Interviewer: A binder has to pull a protein surface away from water, covering its oily side chains while repaying any polar groups it buries. Here that surface is a patch of strands, loops and helices on a cyclophilin TM1367-like domain-containing protein from Chloroflexota.

The target sequence is: MKEIIFDFGDFIIDAELNESPTSQALYDQLPIDGVSQIWGDEIYFSTSISMENDEWAKETVELGDIAFWPPGSAICLFFGETPISAPGEIRPASPTNIMGKINGDLDKLKSVSGGAEVKVKKK

The starting nanobody is: QWQLVESGGGLVQAGGSLRLSCTASGFTSSIGSMGWYRQTAGNEREWVAFILTGGVTLYADSVKGRFTISRDNAKNTVYLQMNSLKPEDTAVYYCAAQKINKTGFSWGQGTPVTVSS

Predicted structure:
């Protein structure tokens, strides 16, 4: 089981990665620095990772999911509905590779501003 | 404080075209994603198209291939080119914009579009 952290400076969020190929690729490239962007109740940031959708890709995700969005080469953190979600669903802009779950207080993610730095590290 | 002002709505026959515009004024330095929603009487507002900060465009299935979203960052303006209009496209169209540092959207006043059969 691979454990990581998202360090936003003001706080740290713990997370666990699943066994997917995309999760392994992410883990092998840590640490990663990113610049947060906001889209509804989603934070995402670009990386240098180049992956297509894998067998873990889903069109809708669950609360607290960590996923990889190939069009932006981005790591995504989902803590609520996106602007294109139907009621009761969480829908990324396009299918994202599910990489794991956040093990922390999702409400803290609501305080993150666009442009905020984030560091992803092995725990 | 900033405002979104829509224009370009009106009455058009089925098969016709309209181009909607939405300009942000009185703004802060950063606008994130921008998009269009629409609403028919008695129904919830539904998304139509978005353009993300990085330029990626998204379309609802009902408008793919017929509508094109674009933006002119120098003018703080988003456009919705609506082609091959159908009576089902009749709605009030709302511009939406998200400030880069907030999760919520600012909304325009709405511009009515009527597509007659």

How should we read the comparisons?

Designer: Both the complexes and the binding outcomes drawn from them are computed, not measured. Each candidate is compared with the working design, the best so far. Numbering runs sequentially along each chain, without an antibody scheme.

Interviewer: The starting nanobody has no reliable pose, so its contacts are unknown. Does Phe50→Gln, in its CDR2 loop, improve predicted binding?

Designer: No, it makes predicted binding worse, so Phe50 stays. This candidate has no reliable pose either, leaving no contacts to explain the result.

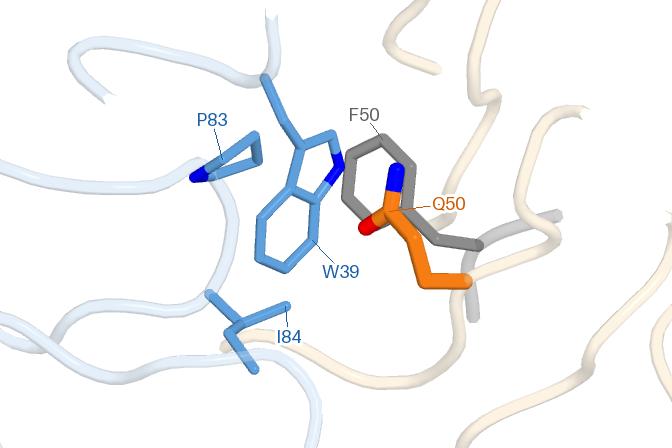
Phe50→Gln is shown with the old side chain in gray, the new one in orange, and target Trp39, Pro83 and Ile84 in blue. In every panel, a dashed line is a polar contact in that particular model; the text counts only contacts that most of the models share.

Interviewer: Also in CDR2, is the Val56→Phe candidate a tighter or a looser binder?

Designer: Far tighter, by prediction, and it becomes the working design. A credible pose appears, with Phe56 resting against target Trp69, Pro71 and Ala93. A broad ring probably covers this nonpolar patch in a way the short valine cannot.

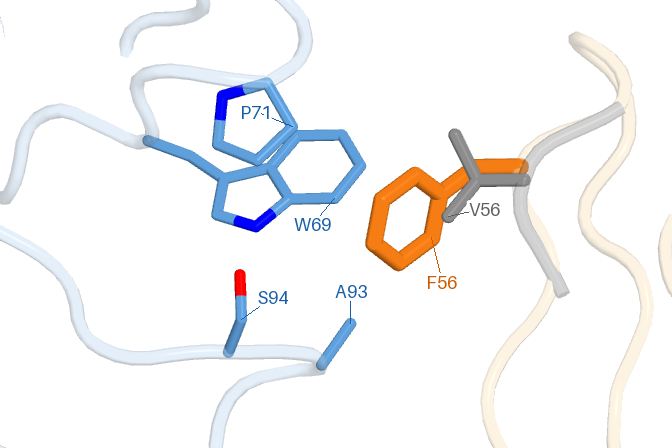
Val56→Phe is shown with target Trp69, Pro71, Ala93 and Ser94.

Interviewer: Phe56→Gly removes that ring, and comes with Asn101→Asp in CDR3, where the asparagine grazes target Ser113 and Gly114. Would you estimate that the pair strengthens, weakens or preserves binding?

Designer: Weakens it greatly, by this estimate, and neither swap is kept. The pose becomes uncertain again. Losing the ring is a plausible cause, but its effect can't be separated from that of the new negative charge.

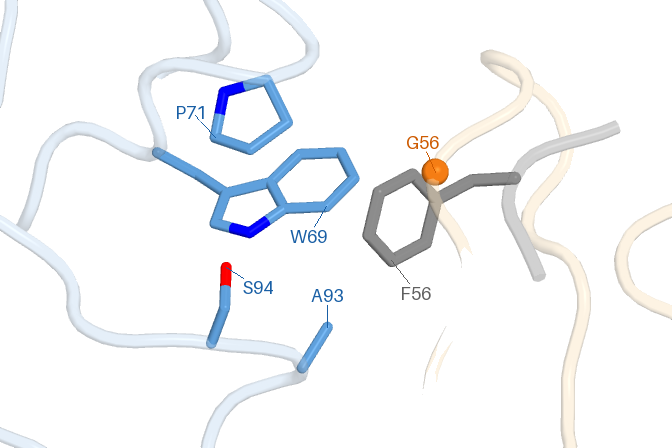
Phe56→Gly is shown with target Trp69, Pro71, Ala93 and Ser94.

Interviewer: Ile100 in CDR3 only brushes target Ile38 and Gly114. Is Ile100→Val tolerated without loss of affinity?

Designer: Yes, with predicted affinity about unchanged. Valine keeps just the faint contact with Gly114, so the extra carbon seems to contribute little. The working design retains Ile100.

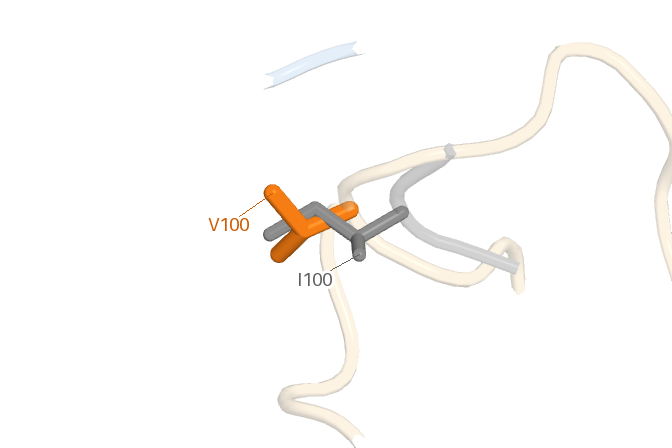
Ile100→Val is shown with no target residue near enough to draw.

Interviewer: Leu52 in CDR2 lies against target Trp39. Does Leu52→Tyr improve binding?

Designer: No, predicted binding is far worse, and Leu52 stays. The nanobody can no longer be placed with confidence. Tyrosine's long, rigid ring may not fit where leucine does.

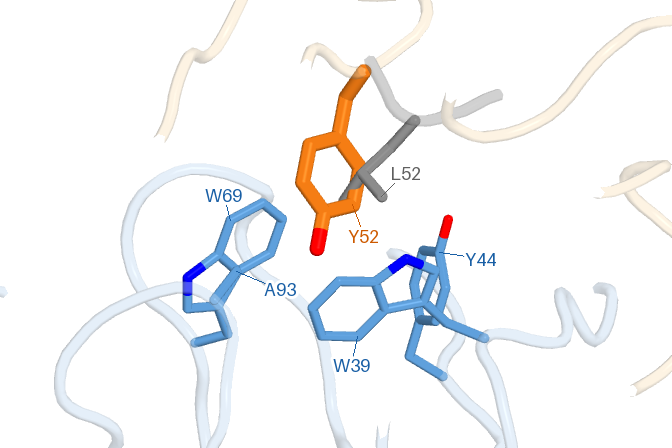
Leu52→Tyr is shown with target Trp39, Tyr44, Trp69 and Ala93.

Interviewer: Lys102 in CDR3 makes glancing contact with target Ile38. Is the Lys102→Ile candidate tighter or looser?

Designer: Neither; its modelled affinity roughly matches the working design, which keeps Lys102. Isoleucine finds no lasting contact, suggesting there is little here for a greasy side chain to grip.

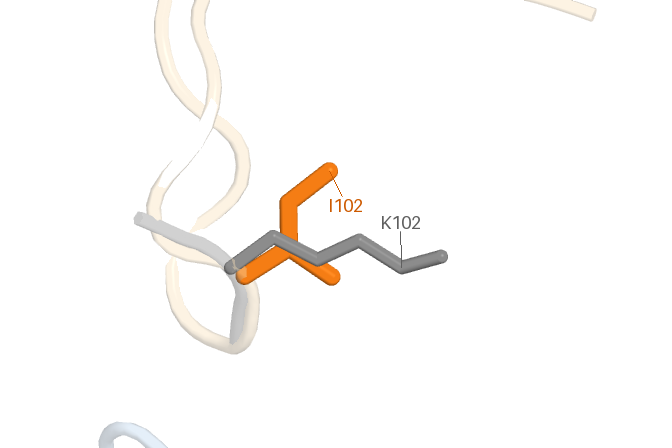
Lys102→Ile is shown with no target residue within drawing range.

Interviewer: Ser33 in CDR1 just reaches target Trp39. What is your best estimate for Ser33→Asn?

Designer: It strengthens binding, by this estimate, and joins the working design. Asn33 settles against Trp39, perhaps because its flat amide offers the ring more surface than serine's hydroxyl. Elsewhere, binder Phe56 gains contact with target Ser94, while binder Tyr37 loses a hydrogen bond to the backbone of target Pro83, so the benefit may involve a small shift of the whole interface.

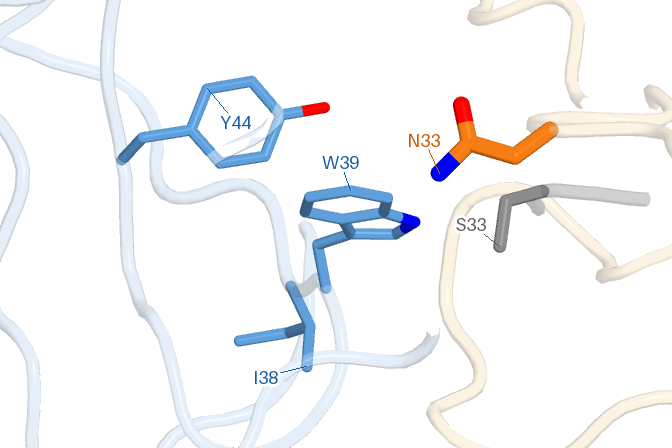
Ser33→Asn is shown with target Ile38, Trp39 and Tyr44.

Interviewer: Phe105 in CDR3 leans on target Pro83. Is Phe105→Leu tolerated?

Designer: No, predicted affinity drops, so Phe105 remains. Leucine has no stable contact with the target. Binder Tyr37 regains its bond to the Pro83 backbone and binder Thr103 meets target Gly40, but these apparently don't compensate. Aromatic faces pair well with proline rings, and leucine probably lacks the breadth and reach.

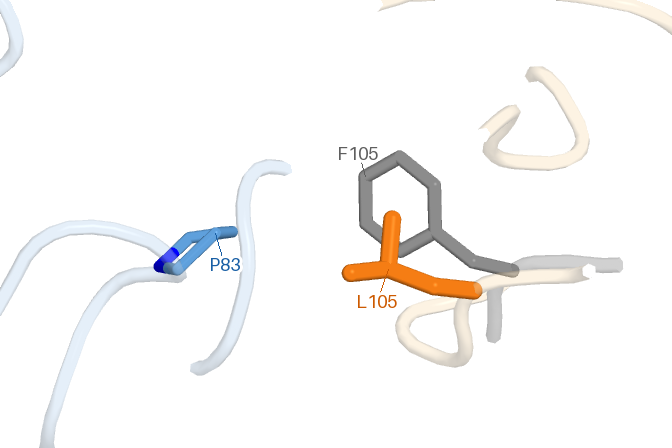
Phe105→Leu is shown with target Pro83.

Interviewer: Binder Phe56 now covers target Trp69, Pro71, Ala93 and Ser94. Does Phe56→Gln improve binding?

Designer: No, computed binding is worse, and the ring stays. Glutamine holds on to Trp69 and Pro71 but loses Ala93 and Ser94. A narrow, polar side chain seems unable to span the patch.

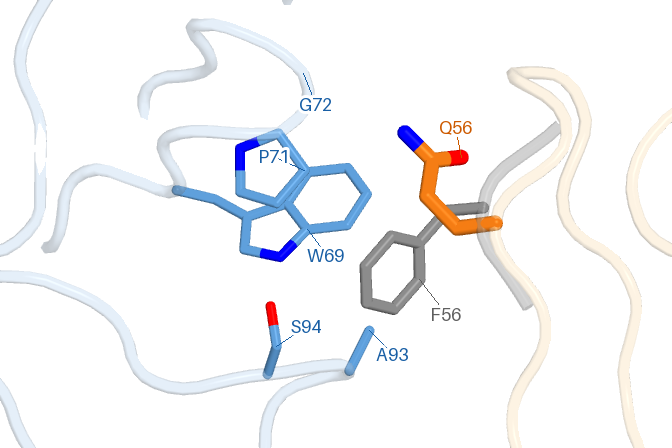
Phe56→Gln is shown with target Trp69, Pro71, Gly72, Ala93 and Ser94.

Interviewer: In CDR3, Lys99 has no consistent target contact, while Thr103 sits against target Ile38. With Lys99→Gly and Thr103→Arg together, is the candidate tighter or looser?

Designer: Tighter, in the prediction, and both swaps are carried forward. Arg103 lies against target Ile38 and Lys110 and hydrogen-bonds to the backbone of target Gly40, Leu109, Lys110 and Val112. Arginine suits such a site, with a long stem for packing and a tip that donates hydrogen bonds to carbonyl oxygens. Gly99 makes no lasting contact, but it could help the loop bend, so the credit belongs to the pair.

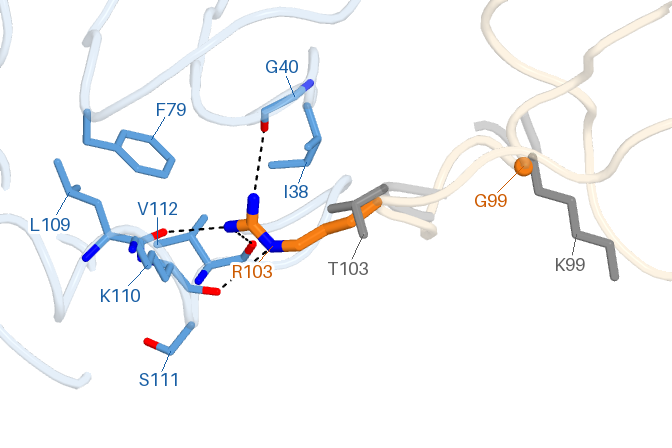
Thr103→Arg and Lys99→Gly are shown with target Ile38, Gly40, Phe79 and Leu109 through Val112.

Interviewer: Binder Phe56 still spans target Trp69, Pro71, Ala93 and Ser94. Is Phe56→Ile tolerated without loss of affinity?

Designer: No, modelled affinity falls, and Phe56 is retained. Like glutamine, isoleucine reaches only Trp69 and Pro71. Since a polar and a nonpolar replacement lose the same contacts, the ring's size and shape probably matter beyond its greasiness.

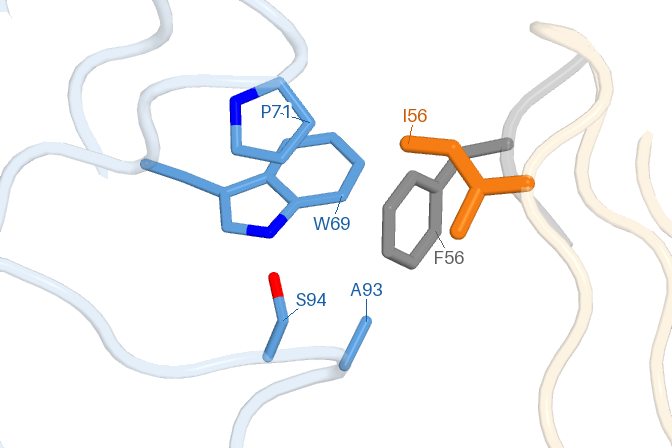
Phe56→Ile is shown with target Trp69, Pro71, Ala93 and Ser94.

Interviewer: Binder Asn33 rests on target Trp39, and binder Arg103 has its backbone bonds and its packing with target Ile38 and Lys110. Do Asn33→Met and Arg103→Trp together strengthen, weaken or preserve binding?

Designer: They weaken it sharply, by this estimate, and both are dropped. No dependable pose remains. Tryptophan could hardly reproduce arginine's hydrogen bonds, and methionine may crowd Trp39, but neither swap can be blamed alone.

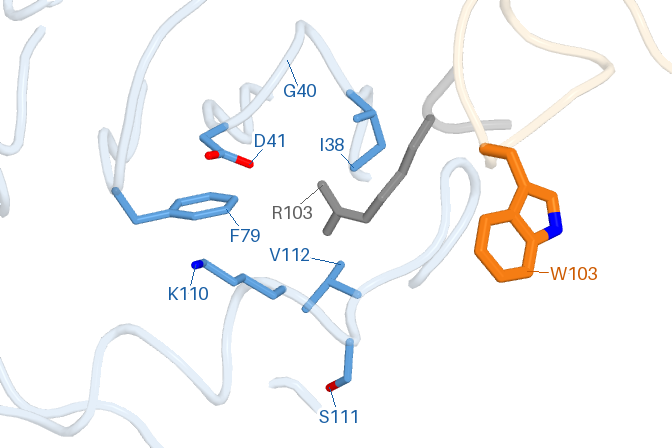
Arg103→Trp is laid onto the working design's pose, with target Ile38, Gly40, Asp41, Phe79 and Lys110 through Val112.

Interviewer: Binder Leu52 now touches both Trp39 and Trp69 of the target. Does Leu52→Gly improve binding?

Designer: No, predicted binding is much worse, so leucine stays. The pose is again uncertain, and glycine presumably leaves a gap beside the tryptophans. Taken with the tyrosine candidate, this suggests a space suited to a medium-sized nonpolar side chain.

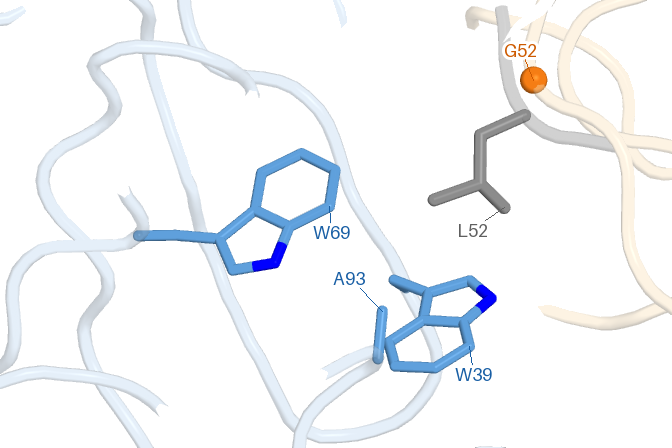
Leu52→Gly is shown with target Trp39, Trp69 and Ala93.

Interviewer: Binder Phe105 remains against target Pro83. Is the Phe105→Trp candidate tighter or looser?

Designer: Neither; expected affinity is about the same, and the working design keeps phenylalanine. Tryptophan rests on target Trp39 instead, apparently trading one contact for a comparable one. Either aromatic ring finds a partner here, whereas leucine does not.

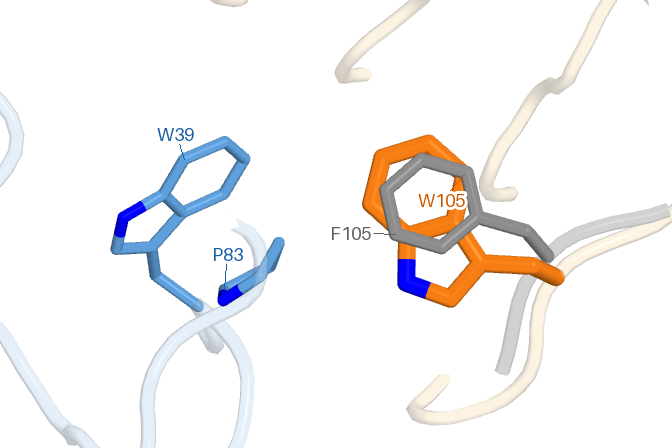
Phe105→Trp is shown with target Trp39 and Pro83.

Interviewer: What do you estimate for Asn33→Val, where the binder's asparagine meets target Trp39?

Designer: It weakens predicted binding, so Asn33 stays. Valine also sits against Trp39, so the contacts don't explain the difference. Asparagine's flat, polar end may simply fit better than a branched hydrocarbon.

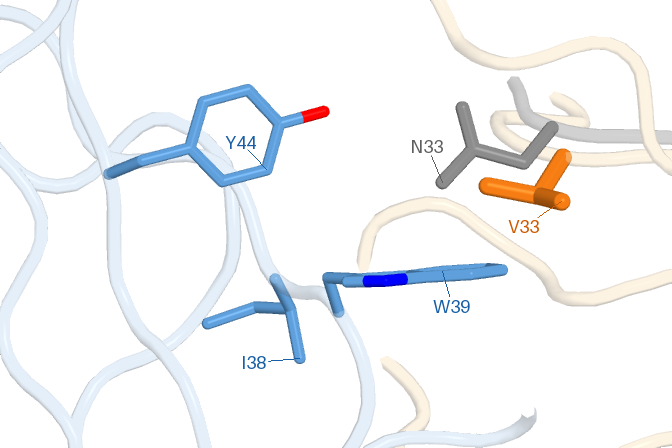
Asn33→Val is shown with target Ile38, Trp39 and Tyr44.

Interviewer: Gln98 in CDR3 hydrogen-bonds to the backbone of target Ile38. Is Gln98→Lys tolerated?

Designer: No, it costs predicted affinity, and Gln98 is kept. Lysine merely skims Ile38, and the hydrogen bond is gone. Glutamine's neutral amide probably has the geometry to meet this strand, while lysine brings a charge that is costly to take out of water.

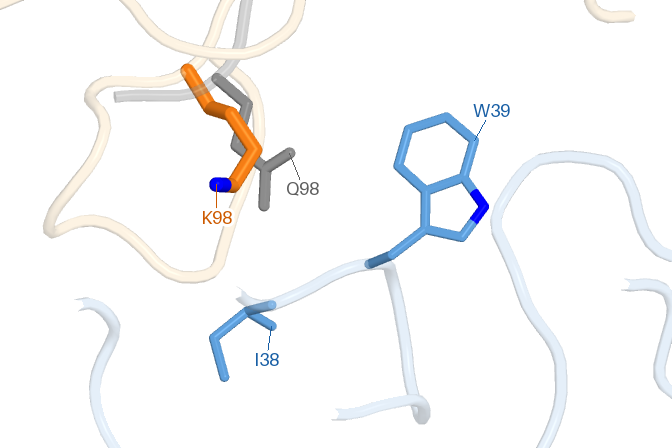
Gln98→Lys is shown with target Ile38 and Trp39.

Interviewer: Which candidate ranks best overall?

Designer: The one carrying Ser33→Asn, Val56→Phe, Lys99→Gly and Thr103→Arg. It is predicted to bind far better than the start, though confidence in its modelled interface is only moderate.

Its sequence is: QWQLVESGGGLVQAGGSLRLSCTASGFTSSIGNMGWYRQTAGNEREWVAFILTGGFTLYADSVKGRFTISRDNAKNTVYLQMNSLKPEDTAVYYCAAQGINKRGFSWGQGTPVTVSS

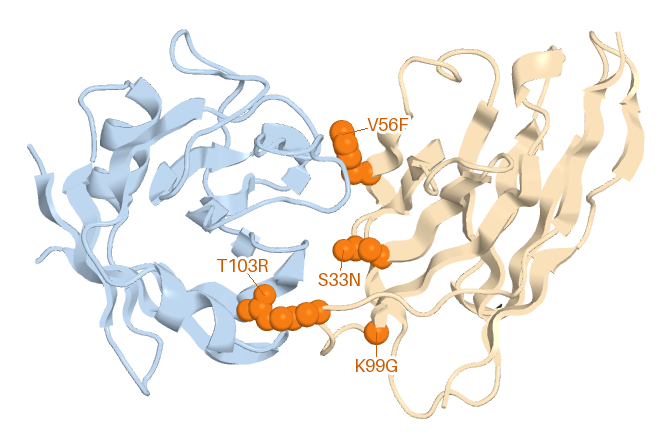
The whole complex is shown with the target in pale blue, the binder in pale orange, and side chains that differ from the start as orange spheres.

Interviewer: So what does this target want from a binder?

Designer: The predictions favor well-fitted nonpolar packing from CDR2. That means leucine at binder position 52 against target Trp39 and Trp69, and phenylalanine at 56 across target Trp69, Pro71, Ala93 and Ser94. Binder Phe50, preferred over glutamine, covers target Trp39, Pro83 and Ile84 in the best model. The binder's Leu58 and framework Trp47 also meet Ile84, though no swap tests them.

Around that core, they favor asparagine at binder position 33 beside target Trp39, an aromatic ring at 105, and side chains that hydrogen-bond to the target's backbone: glutamine at 98, and arginine at 103, whose gain is seen only alongside Gly99. The swaps at binder positions 100 and 102 make little difference.

They disfavor taking the ring away from binder positions 50, 56 or 105, making 52 much larger or smaller, putting valine at 33, and exchanging a backbone hydrogen bond for a loosely placed charge at 98.